Nanobody substitutions at the surface of a MerR family regulatory protein

The binder covers a surface of helices and adjoining loops on a MerR family regulatory protein from Actinomycetes, where hydrophobic side chains lie among acidic and basic ones. All structures are computed, and each change in binding is a prediction rather than a measurement.

Target sequence: MGQPDDMLDDENYPAYTMGRAAEIVGCSQDFLRRLGEAKLIDPHRSAGGHRRYSRYQLRLAARAHRMCEQGTDMAAACRIIILEDQLEEALRHNQSDPTH

Starting nanobody: QVQLVESGGGLVQPGGSLRLSCAASRSNLKFHDLGWYRQAPGKERESVASHFGFEGTKYADSVKGRFTISRDNAKNTVYLQMNSLKPEDTAVYYCTTRDVLTEGRSWGQGTQVTVSS

Here is the predicted structure of the unmutated complex.
Amino acid sequence: MGQPDDMLDDENYPAYTMGRAAEIVGCSQDFLRRLGEAKLIDPHRSAGGHRRYSRYQLRLAARAHRMCEQGTDMAAACRIIILEDQLEEALRHNQSDPTH
Amino acid sequence: QVQLVESGGGLVQPGGSLRLSCAASRSNLKFHDLGWYRQAPGKERESVASHFGFEGTKYADSVKGRFTISRDNAKNTVYLQMNSLKPEDTAVYYCTTRDVLTEGRSWGQGTQVTVSS
Repeated sequence: MGQPDDMLDDENYPAYTMGRAAEIVGCSQDFLRRLGEAKLIDPHRSAGGHRRYSRYQLRLAARAHRMCEQGTDMAAACRIIILEDQLEEALRHNQSDPTH
Repeated sequence: QVQLVESGGGLVQPGGSLRLSCAASRSNLKFHDLGWYRQAPGKERESVASHFGFEGTKYADSVKGRFTISRDNAKNTVYLQMNSLKPEDTAVYYCTTRDVLTEGRSWGQGTQVTVSS
């Protein structure tokens, strides 16, 4: 028996084809490609060159898609998501390191 | 919040087979990653098999070639086909899901599998 394998806990495992990712998120495949061009998502490439997405990346895509459905331009949505995540990280760091 | 009910466990002789089923309600398994975990007495719970998306599967080394995870989205059910069972496969088997978008995790109550001669 090897080491325990927490396969379901690895949100970064690249399990989803572009078609499946689009279905889960409820968006077009072109939307996913554009998120890559906007640098929000950099999916793994299989040996055949096909994009493989992780659950984490699908959550980013879903956030972006919801904002775009509400009228936000894609470039703005991607920037907002990046900034929100950076802010949350900064706030967490400050709370866990109160001296410095 | 998904509700999971396992069935199909029981007592079987070494070399035998069992098929576990896990019926889901209150949500569509189509949008979940699925798994089977097991826990033997005195041991930590361990991952046995996972089904990612529609095509991805992974198995613990100890069960590769003997166990097959599958899903039937129309029946909202996940299965574990267990062949060539060994005494070391004796454990409570738990069905689990993780919502792909929300990360919500759900567990069944477990079903006992006992492999004994």

Numbering is sequential along each chain and follows no antibody scheme. Each step makes substitutions in the nanobody and is compared with the baseline, the best design up to that point. Because the substitutions come in groups, their individual contributions can only be inferred.

Step 1. With Phe52Asn and Phe54Tyr in CDR2 and Arg105Trp in CDR3, predicted affinity decreases. Asn52 gains a hydrogen bond to the backbone of target Ala15 but no longer reaches Tyr13, while position 54 stays out of steady contact. Trp105 rests against target Leu8, and the salt bridges from binder positions 98 and 105 to target Asp9 both disappear. The lost aromatic packing and charge pairing probably outweigh the gains.

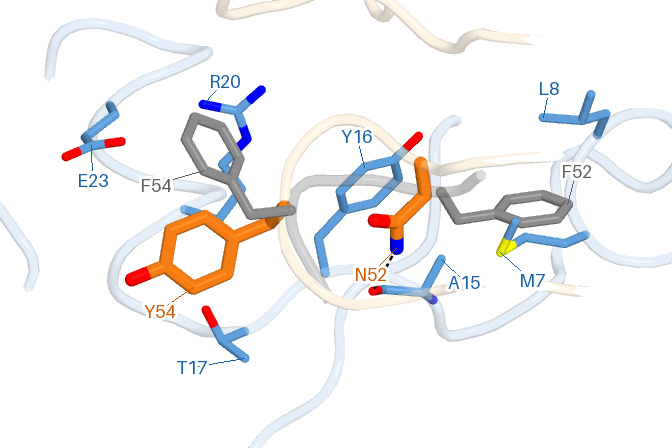
Phe52Asn and Phe54Tyr near target Met7, Ala15 and Tyr16, with old side chains in gray, new ones in orange and target residues in blue. Each close-up shows one of several predicted models, with close polar atoms joined by dashes; the text counts only contacts that most of the models share.

Step 2. Asp33Ser in CDR1, Ser50Leu and Tyr59Asp in CDR2, and Arg98Tyr in CDR3 cause a large decrease in predicted affinity. The variant has no reliable binding position, so new contacts cannot be assigned. In the baseline, Asp33 binds target Tyr16 and Arg55, Arg98 pairs with target Asp9, and both, like Ser50, contact target Leu8. Altering this whole cluster may remove too much support.

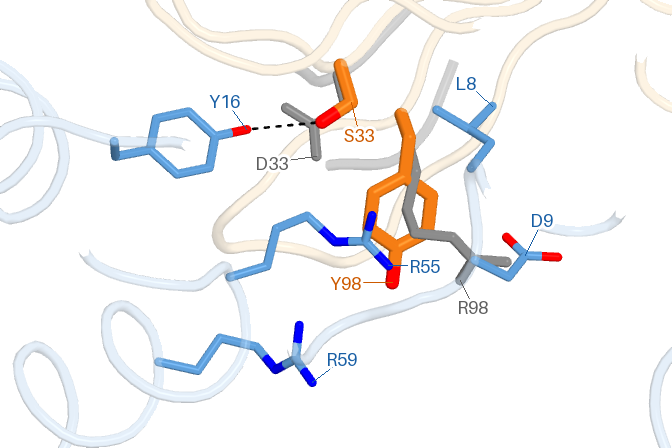
Arg98Tyr and Asp33Ser with target Leu8, Asp9, Tyr16 and Arg55.

Step 3. For Asp33Phe with Phe52Leu, predicted affinity decreases sharply. The complex again cannot be modelled with confidence. Phenylalanine cannot reproduce the hydrogen bond and salt bridge of Asp33 and may be too bulky there, while leucine offers less surface to target Met7, Tyr13 and Ala15.

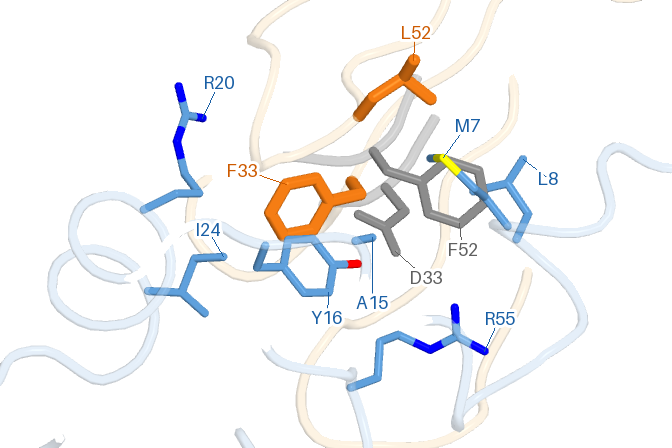
Asp33Phe and Phe52Leu with target Met7, Ala15, Tyr16 and Arg55.

Step 4. Gly56Asn in CDR2 accompanies Arg98Ile, Glu103Asp and Arg105Lys in CDR3, and predicted affinity increases. Asn56 adds a hydrogen bond to the backbone of target Ala15. Ile98 gives up the arginine's polar contacts but packs against target Leu8 and Arg55, plausibly helping by removing a positive charge beside the latter. Asp103 preserves the salt bridges to target Arg55 and Arg59, and Lys105 the one to Asp9. This variant becomes the baseline.

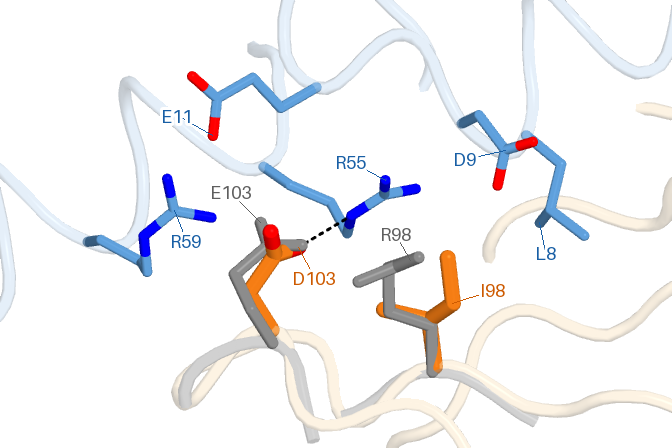
Glu103Asp and Arg98Ile with target Leu8, Arg55 and Arg59.

Step 5. Predicted affinity decreases with Lys58Pro in CDR2 and Val100Thr and Asp103Tyr in CDR3. Pro58 keeps contact with target Met7 but not Pro4, and the more polar Thr100 loses its packing against target Arg55. Tyr103 replaces an unfavorable approach to target Glu11 with a hydrogen bond, but forfeits both salt bridges to the arginines, which is probably the greater cost.

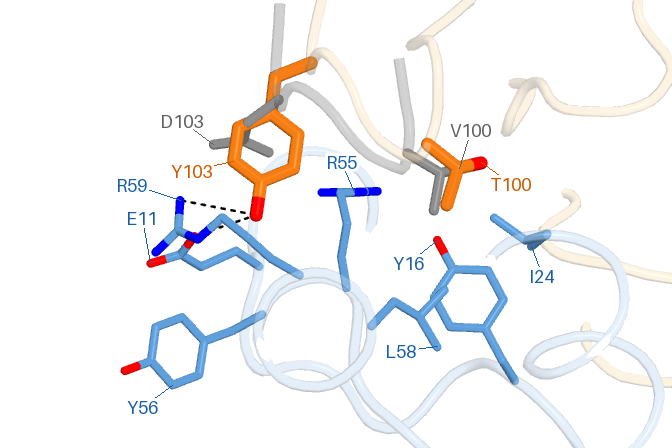
Val100Thr and Asp103Tyr with target Glu11, Ile24, Arg55 and Arg59.

Step 6. When Asp33Ala is combined with Val100Ile and Gly104Glu in CDR3, predicted affinity increases. Ala33 only grazes target Leu8 and Tyr16, so the aspartate's hydrogen bond and salt bridge appear dispensable here. Ile100 meets the same target residues as valine (Tyr16, Ile24 and Arg55), and its extra carbon may fill the space better. Glu104 makes no lasting contact, while the backbone of binder Phe52 gains a hydrogen bond to target Tyr16. All three substitutions are carried forward.

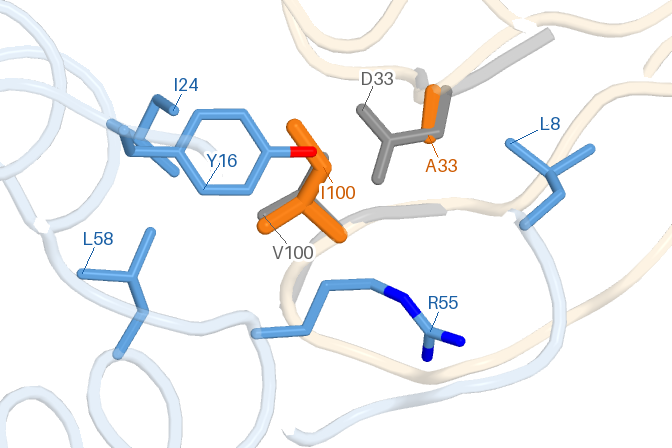
Val100Ile and Asp33Ala with target Leu8, Tyr16, Ile24 and Arg55.

Step 7. Phe52Leu and Glu55Gly in CDR2, together with Ile98Lys, decrease predicted affinity. Leu52 keeps most of the phenylalanine's contacts but stops packing against target Tyr16. Binder position 55 had little contact to lose. Lys98 reaches target Asp9, yet replaces packing against Arg55 with a nearby like charge, a likely penalty.

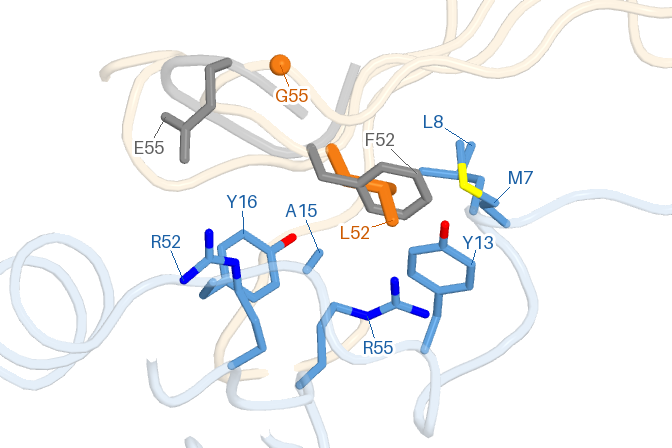
Phe52Leu and Glu55Gly with target Met7, Tyr13, Ala15 and Tyr16.

Step 8. The combination of Ala33Val, Phe52Ile, Gly53Trp and Ile98Met gives a steep decrease in predicted affinity. Val33 packs against target Leu8, Trp53 in CDR2 adds contact with target Tyr16 and Arg20, and Met98 retains the isoleucine's partners. Ile52, however, loses target Met7, Leu8 and Tyr13 and the backbone hydrogen bond to Tyr16. The added bulk apparently does not make up for this.

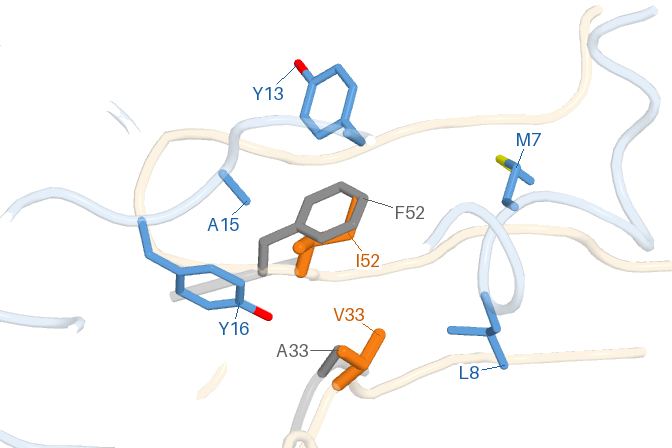
Phe52Ile and Ala33Val with target Met7, Leu8, Tyr13 and Tyr16.

Step 9. With Gly35Glu at the end of CDR1 and Ile100Leu, Leu101Phe and Asp103Lys in CDR3, predicted affinity decreases greatly. No dependable arrangement of the complex emerges. In the baseline pose, Lys103 would face target Arg55 and Arg59, and Glu35 would bring a charge near target Leu8. The other substitutions would reshape the packing around target Ile24.

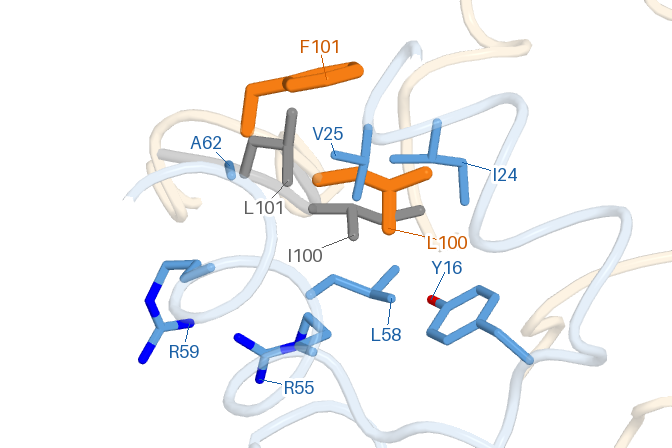
Ile100Leu and Leu101Phe, laid onto the earlier design's pose, with target Tyr16, Ile24 and Leu58.

Step 10. Ser50Gly, Leu101Tyr and Lys105Arg bring a large decrease in predicted affinity. Gly50 loses only a marginal contact, and Arg105 maintains the salt bridge to target Asp9. Tyr101 leaves target Ile24 and Leu58 to touch Ala62 and hydrogen-bond to Arg66. Vacating that hydrophobic patch is the likeliest cause, although the backbone hydrogen bond of binder Phe52 is also lost.

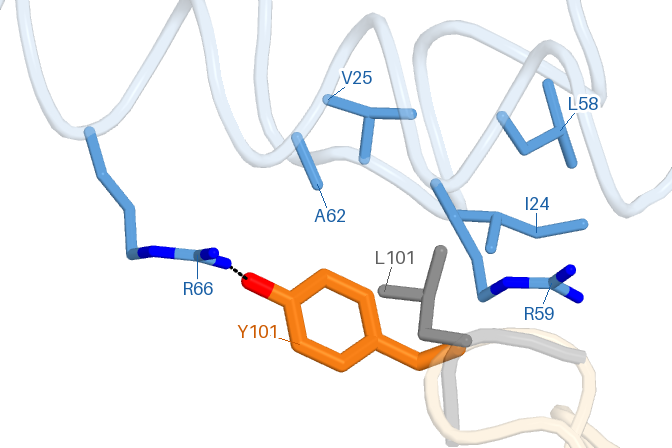
Leu101Tyr with target Ile24, Leu58, Ala62 and Arg66.

Step 11. For Phe52Ile, Lys58Tyr, Ile98Val and Leu101Phe, predicted affinity decreases. Tyr58 adds a hydrogen bond to target Tyr13, and Val98 still contacts target Leu8 and Arg55. However, Ile52 loses target Leu8 and Tyr13, and Phe101 exchanges target Leu58 for Ala62. Both hydrophobic contact points seem to fit less well.

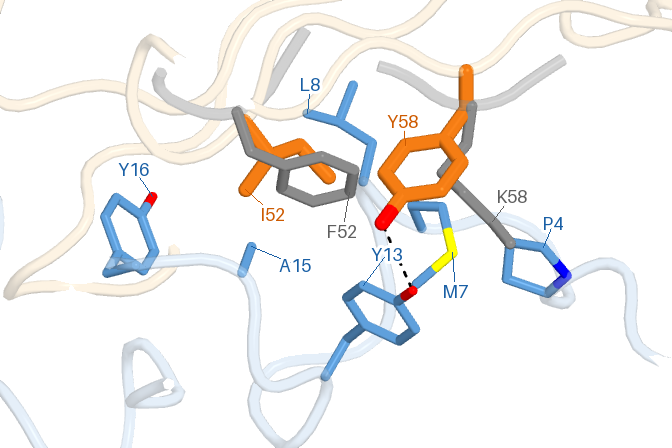
Phe52Ile and Lys58Tyr with target Met7, Leu8 and Tyr13.

Step 12. Phe31His in CDR1 and Lys58His in CDR2 increase predicted affinity. His31 keeps the packing against target Glu23 and Ile24 and adds a hydrogen bond to Arg20. His58 likewise stays against target Met7 and Tyr13 while gaining a hydrogen bond to the latter. A ring that both packs and hydrogen-bonds seems to suit these partly polar sites, although the backbone bond from binder Phe52 to target Tyr16 is lost. The pair enters the baseline.

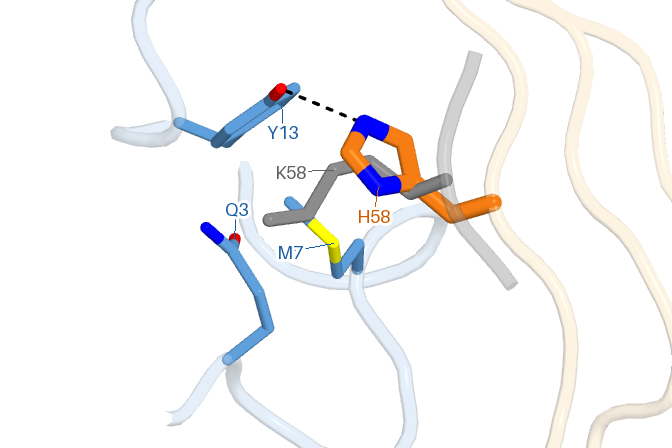
Lys58His with target Gln3, Met7 and Tyr13.

Step 13. Predicted affinity decreases with Asn56Asp, His58Arg and Leu101Gly. Asp56 and Arg58 both still hydrogen-bond to target Tyr13, but Arg58 no longer packs against it. Asp56, lacking the amide donor, loses the bond to the backbone of target Ala15. Gly101 has no side chain to cover target Ile24, Val25 and Leu58, and new hydrogen bonds elsewhere apparently do not compensate.

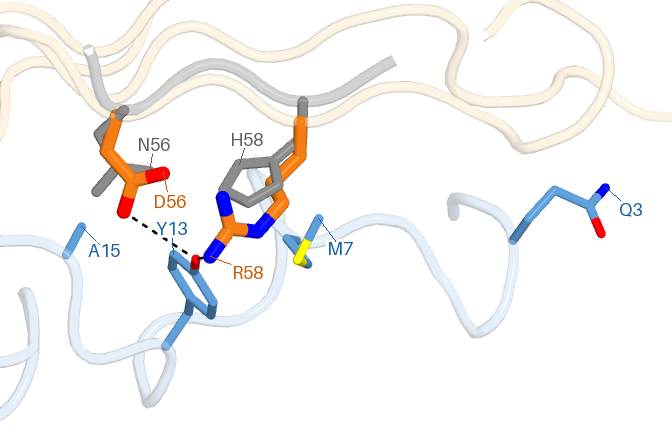
His58Arg and Asn56Asp with target Met7, Tyr13 and Ala15.

Step 14. Ile98Arg with Leu101Lys produces a sharp decrease in predicted affinity. Arg98 recovers its bonds to target Asp9 and the Leu8 backbone, but also its like-charge approach to Arg55. Lys101 keeps only target Ile24, losing Val25 and Leu58. Positive charge probably suits neither the neighboring arginine nor the hydrophobic patch.

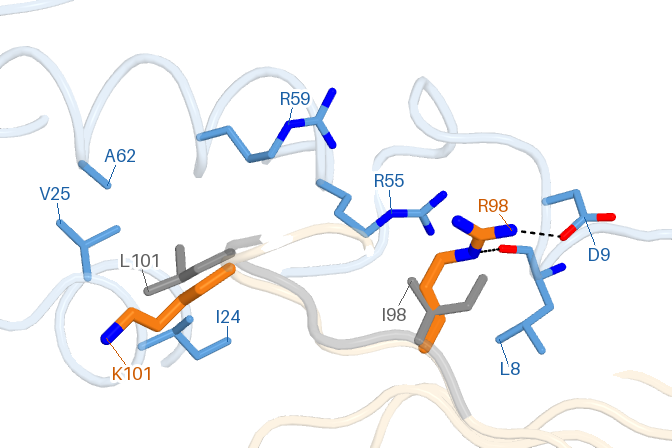
Ile98Arg and Leu101Lys with target Leu8, Asp9, Ile24 and Arg55.

Step 15. When Leu34Phe in CDR1 joins Ile98Val and Leu101Phe, predicted affinity decreases substantially. Binder positions 34 and 98 keep their partners, but Phe101 trades target Val25 and Leu58 for Ala62, suggesting that the ring cannot sit where leucine does. The salt bridge from binder Lys30 to target Glu23 also disappears.

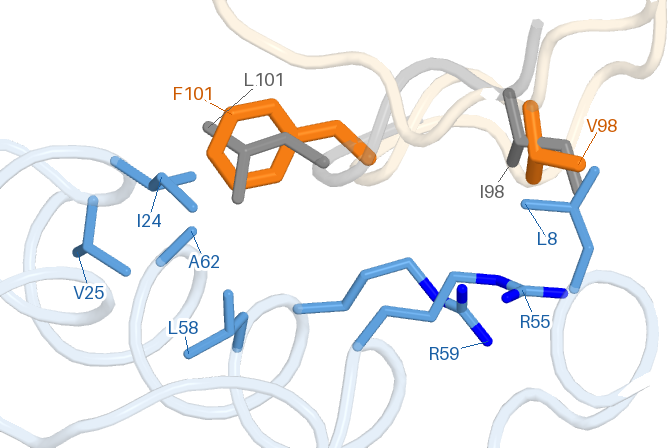
Leu101Phe and Ile98Val with target Leu8, Val25, Leu58 and Ala62.

Step 16. Thr96Asp, Ile98Trp, Leu101Ile and Asp103Arg, all in CDR3, greatly decrease predicted affinity. The binder's placement is too uncertain to read contacts from. Arg103 would turn attraction to target Arg55 and Arg59 into repulsion, while Asp96 and Trp98 would add charge and bulk near target Leu8.

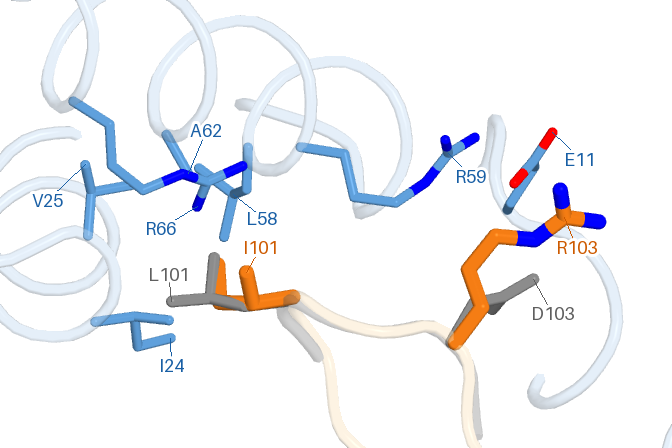
Leu101Ile and Asp103Arg with target Glu11, Ile24, Leu58 and Arg59.

Step 17. With His31Phe, Ile98Val and Leu101Val, the decrease in predicted affinity is large. Phe31 loses the hydrogen bond to target Arg20 and the packing against Glu23. Val98 keeps its partners, but Val101 touches only target Ile24, presumably being too short to reach Val25 and Leu58.

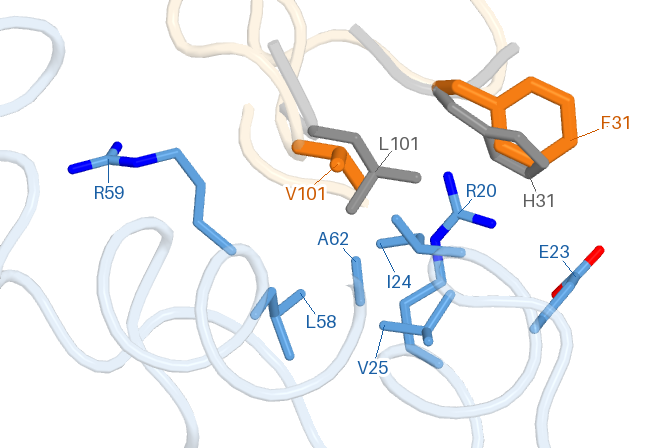
Leu101Val and His31Phe with target Arg20, Glu23, Ile24 and Leu58.

The best design is that of step 12, which also carries the substitutions of steps 4 and 6. Its predicted affinity is far higher than that of the starting nanobody, and its interface is modelled with confidence.

Final nanobody: QVQLVESGGGLVQPGGSLRLSCAASRSNLKHHALGWYRQAPGKERESVASHFGFENTHYADSVKGRFTISRDNAKNTVYLQMNSLKPEDTAVYYCTTIDILTDEKSWGQGTQVTVSS

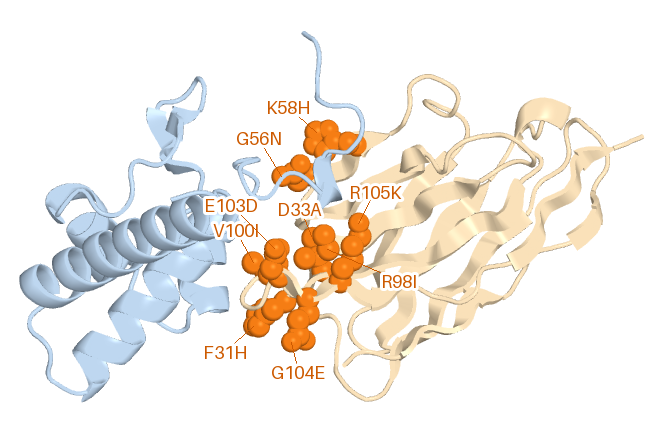
The whole final complex, with the target in pale blue, the binder in pale orange and side chains that differ from the start as orange spheres.

The predictions favor a binder with closely fitted hydrophobic side chains and polar groups around them. Phe52 spreads over target Met7, Leu8, Tyr13, Ala15 and Tyr16. In CDR3, Ile98 covers target Leu8 and Arg55, Ile100 meets target Tyr16, Ile24 and Arg55, and Leu101 fits against target Ile24, Val25 and Leu58. Around these, the favored design has an acid at 103 for target Arg55 and Arg59, and lysines at 105 and 30 for target Asp9 and Glu23. His31 hydrogen-bonds to target Arg20, while Asn56 and His58 engage target Tyr13.

The predictions disfavor replacing Phe52 or Leu101, since every variant that does so fares worse, though always alongside other substitutions. They also argue against positive charge at binder positions 98 and 103, against bulk at 33, and against gaining a hydrogen bond at the expense of hydrophobic packing.